# A helical minibinder against a Bacteroidales PIN-domain protein

The target is a predicted nucleic acid-binding protein from Bacteroidales that contains a PIN domain. Its site is mostly helical, with hydrophobic side chains lying among acidic residues and lysines.

Target sequence: MNVFLDTNVVIDFMGEREGFFKEASTIFSMIEEGKIQASVSSLTVINCAYILKKAFNSDIMLEKVDALCPLLDVLPITKQQLKEAVRLRPYDYEDAVQYLSALPYNPDVIITRDKKGFNDFDILVMTPVEFVNKAKE

Starting binder, 94 residues: SRLRELVREQIERLLATETKDEKFIRAIDFAVKHVEELSKLSKEEFREEFRRLAKEEGIDPEAAISVLFWLTVLLFTPGGQALLARVEARMAAQ

Predicted starting complex, target first:
Amino acid sequence: MNVFLDTNVVIDFMGEREGFFKEASTIFSMIEEGKIQASVSSLTVINCAYILKKAFNSDIMLEKVDALCPLLDVLPITKQQLKEAVRLRPYDYEDAVQYLSALPYNPDVIITRDKKGFNDFDILVMTPVEFVNKAKE
Amino acid sequence: SRLRELVREQIERLLATETKDEKFIRAIDFAVKHVEELSKLSKEEFREEFRRLAKEEGIDPEAAISVLFWLTVLLFTPGGQALLARVEARMAAQ
């Protein structure tokens, strides 16, 4: 199973976000165990680094990024995807860019805490809670 | 032991916020206690034995998941091993 992670899910795990860390930790455990394969946009990595530097410090941020990026498929963002995201007239431009960066890799689901930015796209969208519950059957 | 010291230091940095929570403190102590024996196992055997011992010793399941993740990364990945090497270098410079 191939999952695409929205920025907020990665931040919840890396930032140890109270109230959200539990499901994010379960998802990252599944990734590390090889039960699922996960991708993120390169935009997500940059955004996480910015937030982690402010929440902790530069050394902890670099340690987390260095340890976690090899577990993920980090997807490039192209000029063509940025231009196409404009043409889509999306509710949220950043989410549209993430969606377009993911399409060539054909993910089975996008995992996000906030579905609004992805509702207009033809792809399955789940919250972390929904995904963890479904993985239990 | 040297491995126990390195693992404790690095896990506490990687779970910095969670070291204020007793269930995570207990899970880190548990991991450090067992790390020398667990590190001799293959990655899959390590996960199985960690989970078995964590359940036997009553470690909170949520804390166990997070600590198992980071301990696995530290012991079985080149990136994690590099982090431990940096901790060792910092401790030697003190």
């Amino acid at each position: 199973m191939n999952v695409f992670l929205d920025t907020n899910v990665v931040i919840d795990f890396m930032g140890e976000r109270e109230g959200f860390f539990k499901e994010a930790s379960t998802i990252f455990s599944m990734i590390e165990e090889g039960k699922i394969q996960a991708s993120v946009s390169s935009l997500t990595v940059i955004n996480c680094a910015y937030i982690l530097k402010k929440a902790f410090n530069s050394d902890i941020m670099l340690e987390k990024v260095d340890a976690l990026c090899p577990l993920l498929d980090v997807l490039p963002i192209t000029k063509q995807q940025l231009k196409e995201a404009v043409r889509l007239r999306p509710y949220d431009y950043e989410d549209a860019v993430q969606y377009l960066s993911a399409l060539p890799y054909n993910p089975d689901v996008i995992i996000t805490r906030d579905k609004k930015g992805f509702n207009d796209f033809d792809i399955l969208v789940m919250t972390p809670v929904e995904f963890v519950n479904k993985a239990k059957e | 032991s040297r491995l126990r010291e390195l693992v404790r230091e690095q896990i506490e940095r990687l779970l910095a916020t969670e070291t204020k929570d007793e269930k995570f403190i207990r899970a880190i102590d548990f991991a450090v206690k067992h790390v020398e024996e667990l590190s001799k196992l293959s990655k899959e055997e390590f996960r199985e034995e960690f989970r078995r011992l964590a359940k036997e010793e009553g470690i909170d399941p949520e804390a166990a998941i997070s600590v198992l993740f980071w301990l696995t990364v530290l012991l079985f990945t080149p990136g994690g091993q590099a982090l431990l090497a940096r901790v060792e270098a910092r401790m030697a410079a003190q």

The site includes the target's F13, F21, F28, F56, L68 and L71, along with charged residues such as E16, K22, E32, E33 and E63. All structures and binding effects here are computed, not measured. Every replacement is in the binder, and each variant is built on and compared with the reference, the best design so far.

## Helix 4 and the loop after helix 1

I65->S replaces a helix 4 isoleucine that rests against the target's S25. Predicted binding is lower, and the variant has no reliable pose. Serine probably leaves too little side chain to cover this spot.

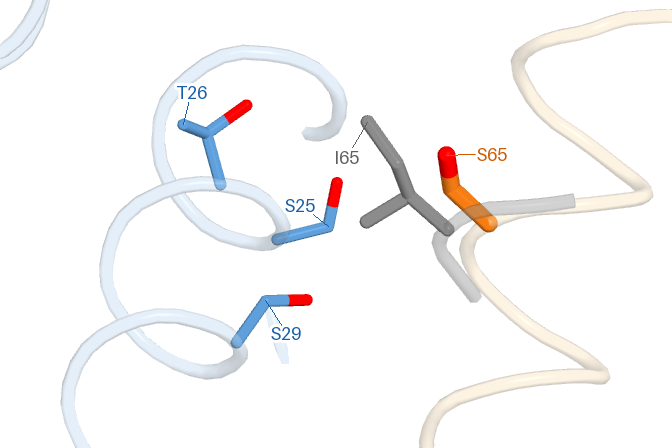
I65->S near target S25, T26 and S29, with the old side chain gray, the new one orange and target residues blue. Throughout, dashed lines are the polar contacts of just the one model drawn; only those that persist from model to model count as bonds in the text.

L15->H changes a loop leucine that only grazes the target's E16 and F21. Predicted affinity falls, with no dependable placement on the target. Such light contact explains little, though the leucine may help shape the loop.

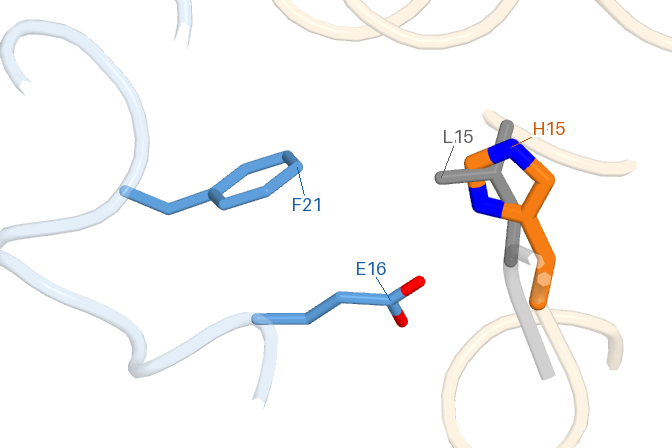
L15->H beside target E16 and F21.

L15->Y puts a larger ring in place of the same lightly touching leucine. The variant is predicted to perform worse than the reference, and its pose is uncertain. Like histidine, tyrosine may be the wrong shape for this loop.

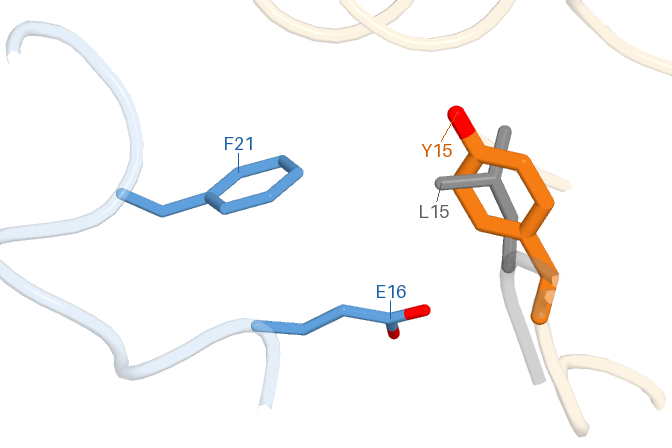
L15->Y beside target E16 and F21.

## Helix 3 and the target's E32 and E33

K43->L removes a lysine that forms a salt bridge with the target's E32. The predicted outcome is a large loss, without a trustworthy pose. Leucine cannot pair with a carboxylate, so the missing charge is the likely cause.

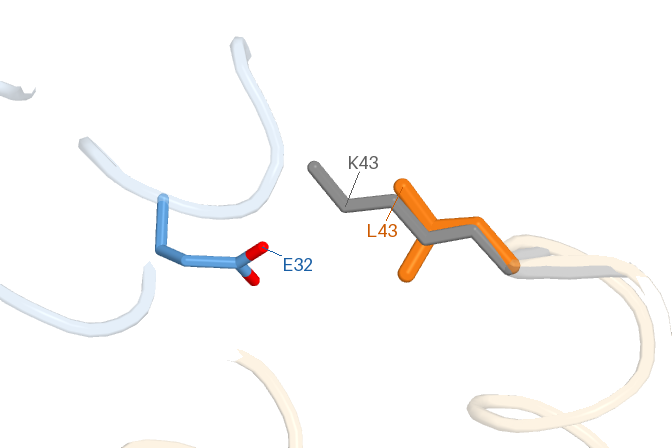
K43->L near target E32, with the variant overlaid on the earlier design's pose.

R47->A trims an arginine that pairs with the target's E32, hydrogen-bonds to its backbone and lies against E33. With alanine in place, the target is predicted to be engaged less well. No clear pose emerges, and this acidic edge seems to need long, basic partners.

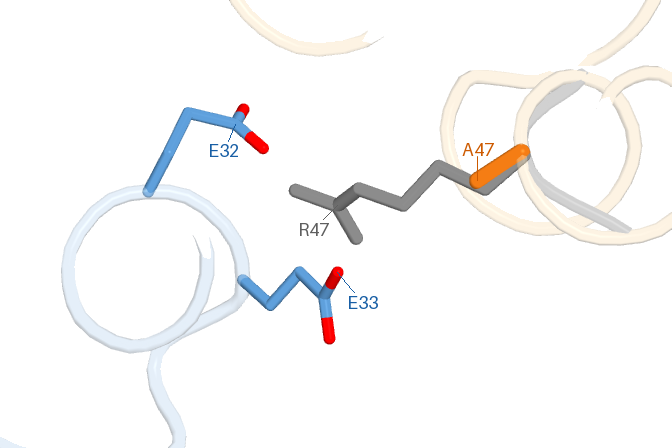
R47->A near target E32 and E33, with the variant overlaid on the earlier design's pose.

## The helix 4 aromatics, helix 1 and their surroundings

W70->H shrinks a tryptophan that sits on the target's F13, A67 and L68. Predicted binding is much lower, and the placement is unreliable. A smaller, more polar ring presumably cannot cover this hydrophobic surface.

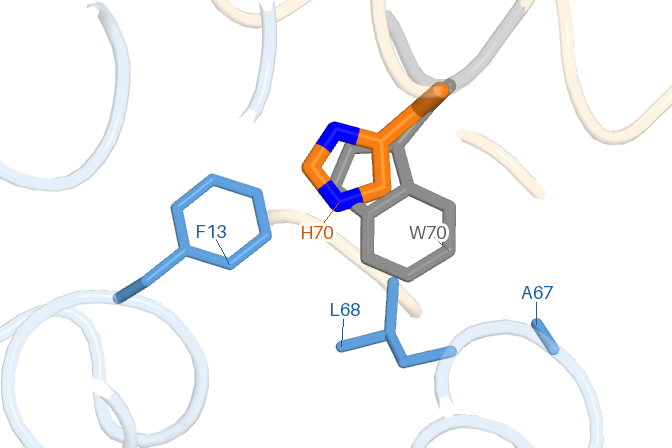
W70->H near target F13, A67 and L68, with the variant overlaid on the earlier design's pose.

R13->I and R51->M together remove salt bridges to the target's E63, from helix 1, and E33, from helix 3. Predicted affinity falls sharply, with no settled pose. Both new side chains are uncharged, but this variant cannot divide the cost between them.

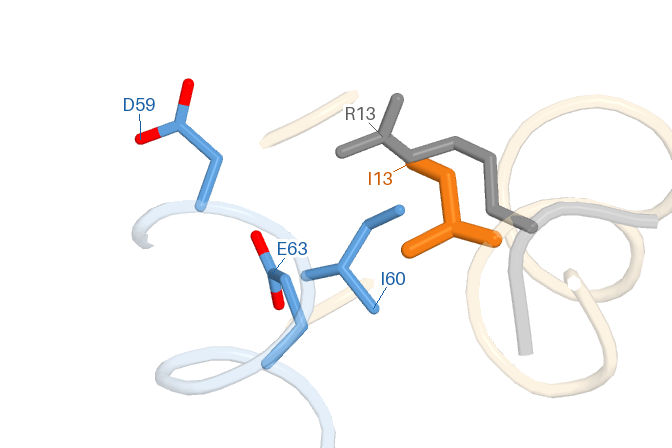
R13->I near target D59, I60 and E63.

F69->K replaces a phenylalanine nestled among the target's F13, F28, L68 and L71 and touching E32. The variant is predicted to perform far worse than the reference and has no convincing pose. Burying a charge among those hydrophobic groups is probably expensive, even with E32 nearby.

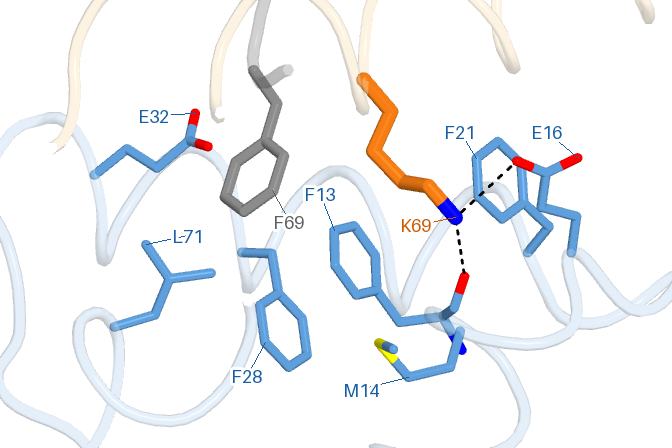
F69->K with target residues including F13, F28, E32 and L71.

R13->N changes only the arginine that pairs with the target's E63. The computed outcome is a large loss, leaving the pose in doubt. Asparagine is polar but short and neutral, which suggests that polarity alone is not enough here.

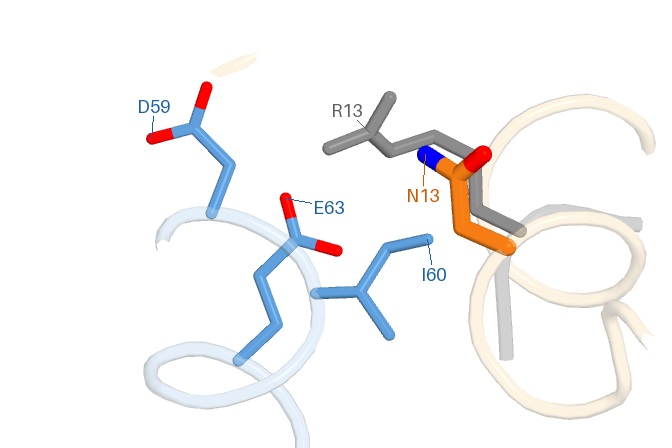
R13->N near target D59, I60 and E63.

F69->H keeps a ring in the pocket formed by the target's F13, F28, L68 and L71. Predicted engagement is far weaker, and no pose is well supported. As with lysine, the likely problem is polar atoms in a hydrophobic pocket.

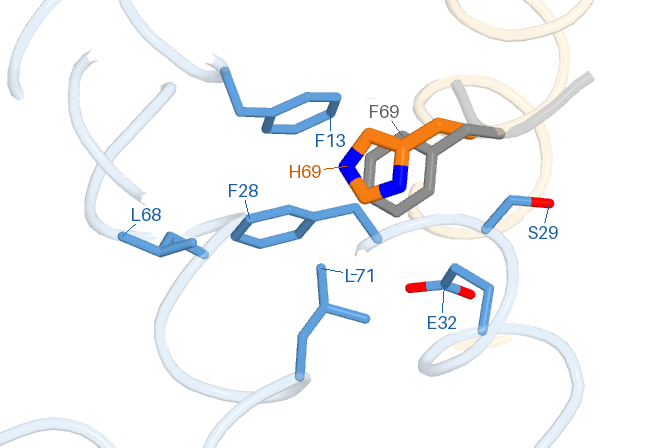
F69->H among target F13, F28, S29, E32, L68 and L71.

L15->Y returns alongside R51->K, changing the leucine that brushes the target's E16 and F21 and the arginine paired with its E33. Predicted binding is much lower, with an uncertain pose. The drop exceeds that for L15->Y alone, hinting that lysine does not stand in for R51 despite having the same charge.

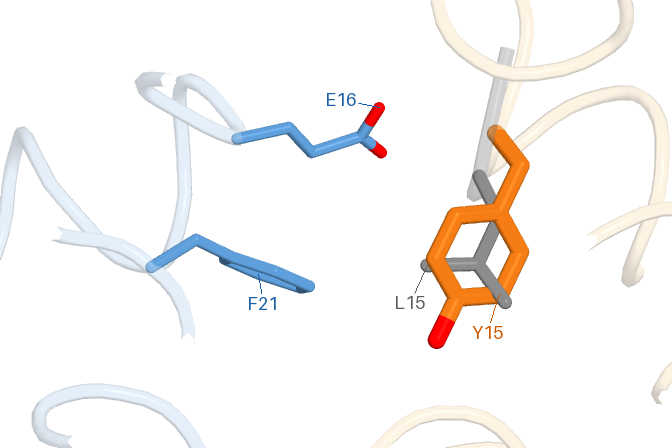
L15->Y, from the variant that also carries R51->K, beside target E16 and F21.

R13->E reverses the charge of the residue paired with the target's E63. Predicted affinity falls steeply, again without a credible pose. Glutamate may be repelled, but isoleucine and asparagine also feature in large losses, so the simplest common explanation is the missing arginine.

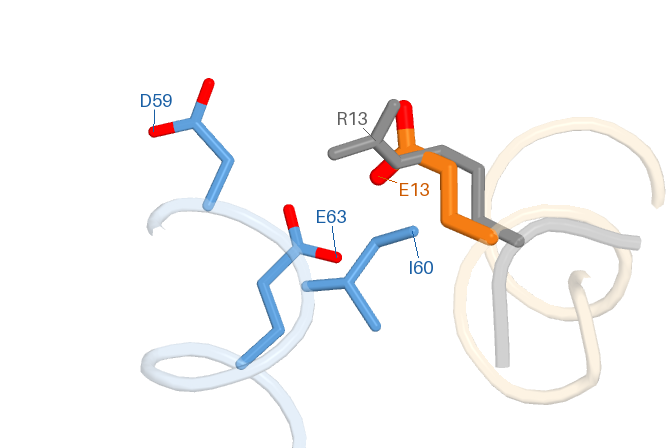
R13->E near target D59, I60 and E63.

## Helix 4 and the loop facing the target's E16

P61->E replaces a proline early in helix 4 that makes no lasting contact with the target. The variant is predicted to perform far better and becomes the reference. E61 makes no lasting contact either. Elsewhere, the binder's W70 gains packing against the target's K64, while the binder's S66 loses its hydrogen bond to the target's S25. These shifts do not readily explain so large a gain; the helix may sit a little differently.

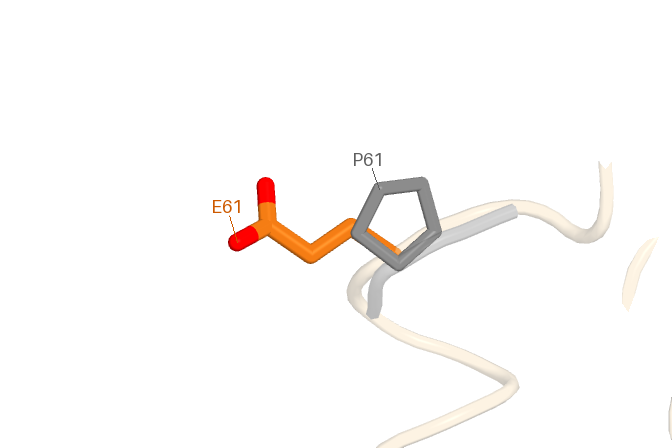
P61->E, with no target residue close enough to be drawn.

A16->K and F69->K are added to this new reference. A16 hydrogen-bonds through its backbone to the target's E16 and touches F56, while F69 fills the pocket by the target's F13 and F28. The predicted outcome is a large loss, with no reliable pose. F69->K was already very costly in the starting design, so we learn little about lysine at position 16.

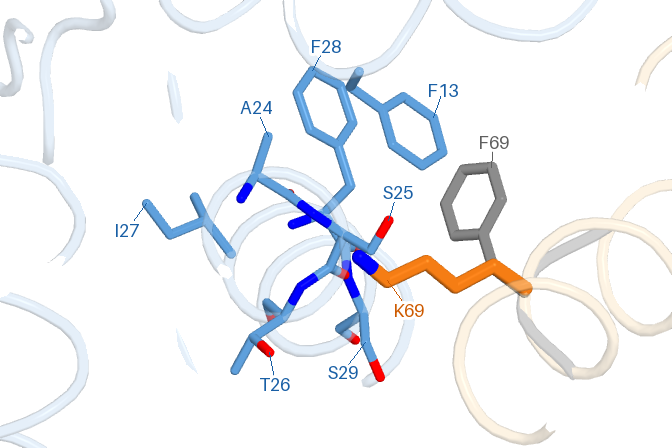
F69->K with target residues including F13, S25 and F28, with the variant overlaid on the earlier design's pose.

A16->G removes just the methyl group from the alanine lying against the target's F56. The target is predicted to be engaged far less well. The backbone hydrogen bond to the target's E16 survives, but the F56 contact goes. The binder's T17 also stops packing against E16, although its L14 picks up the target's E63. Lost packing and a more flexible loop could both contribute.

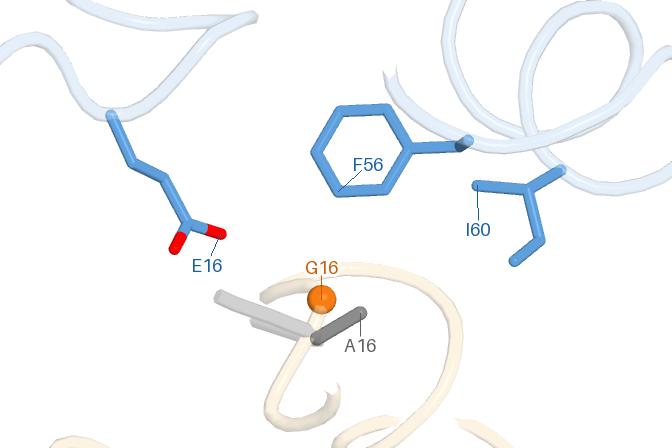
A16->G near target E16, F56 and I60.

L15->I changes the branching of a leucine that, in the current reference, packs against the target's F21. Predicted binding is much lower. Isoleucine only skims the target's E16, the binder's A16 loses its backbone hydrogen bond to that residue, and the binder's E18 comes off F21. Branching close to the backbone may distort the loop. Taken with histidine and tyrosine, this suggests that leucine's particular shape matters.

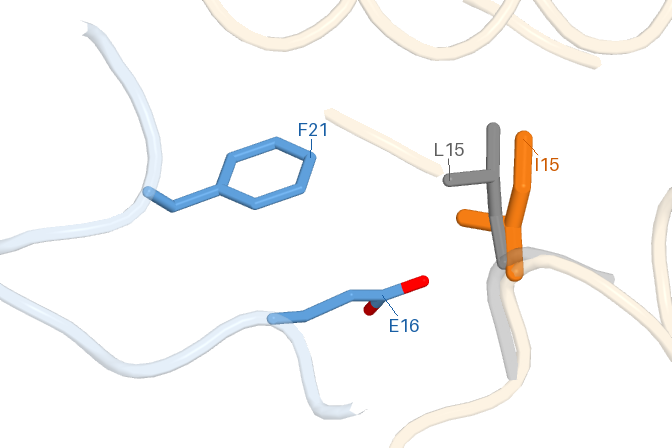
L15->I beside target E16 and F21.

E18->H and T72->I come together. The loop's E18 touches the target's E16 and F21 and makes a backbone hydrogen bond to E16, but also brings like charges close. T72, on helix 4, rests on the target's E32. Predicted affinity rises, and both replacements pass into the reference.

H18 hydrogen-bonds to the target's E16 and keeps the packing without the charge conflict, while I72 still rests on E32. The binder's E61 now forms a salt bridge with the target's K22, and its E62 gains contact with the target's F21 and the backbone of K22. The binder's R47 loses its hydrogen bond to the E32 backbone. Relief of repulsion is a plausible reason for the gain, but neither replacement is tested alone.

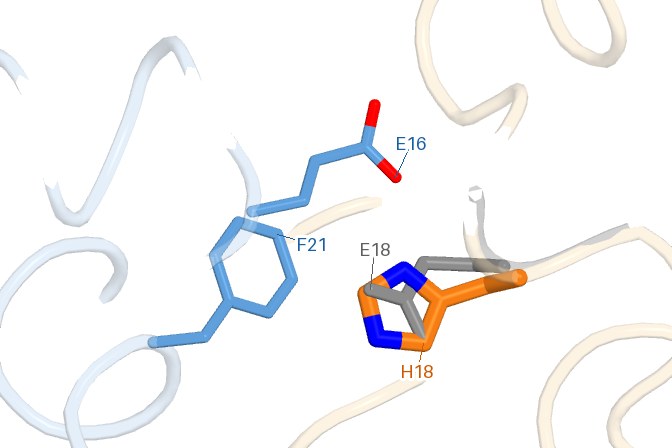
E18->H beside target E16 and F21.

T17->R lengthens a loop residue that lies against the target's E16 and hydrogen-bonds to it through the backbone. The variant is predicted to perform better and becomes the reference. The arginine keeps those contacts, adds a hydrogen bond to the backbone of the target's G15 and packs against its F56. That extra reach probably outweighs the binder's L14 losing its packing on the target's K64, and the binder's E44 coming close to the target's like-charged E33.

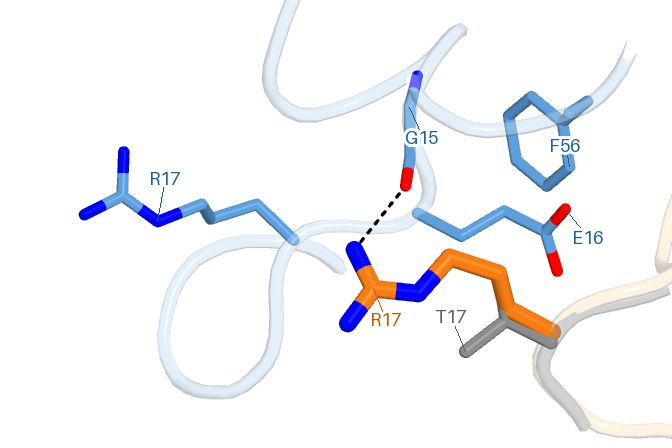
Binder T17->R with the target's G15, E16, R17 and F56.

## The whole interface

The best design carries T17->R, E18->H, P61->E and T72->I. It is predicted to bind far better than the starting design, and its modelled interface is a confident one.

Final sequence: SRLRELVREQIERLLARHTKDEKFIRAIDFAVKHVEELSKLSKEEFREEFRRLAKEEGIDEEAAISVLFWLIVLLFTPGGQALLARVEARMAAQ

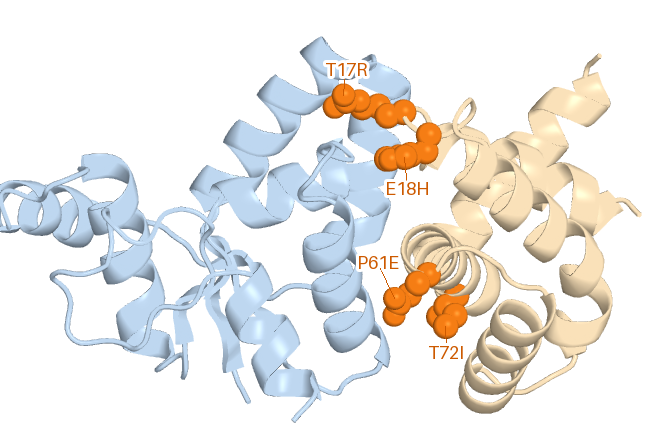
The final complex, with the target pale blue, the binder pale orange and the side chains that differ from the start as orange spheres.

The predictions favor large hydrophobic aromatics at the centre: binder F69 and W70 against the target's F13, F28 and L68, with binder I65 covering the target's S25. Around them, they favor long basic side chains facing the target's glutamates: R13 for E63, K43 and R47 for E32 and, less certainly, R51 for E33.

In the binder's loop, they favor leucine at 15 against the target's F21, alanine at 16 against F56, and arginine at 17 reaching G15 and F56. Histidine at 18 and isoleucine at 72 are supported only as a pair. Glutamate is strongly preferred to proline at 61, although the gain appears before its salt bridge to the target's K22 does.

The changes to avoid, by these predictions, are polar or charged groups in the aromatic core, serine at 65, loss of the basic residues at the acidic edges, and reshaping the loop with glycine at 16 or a ring or isoleucine at 15.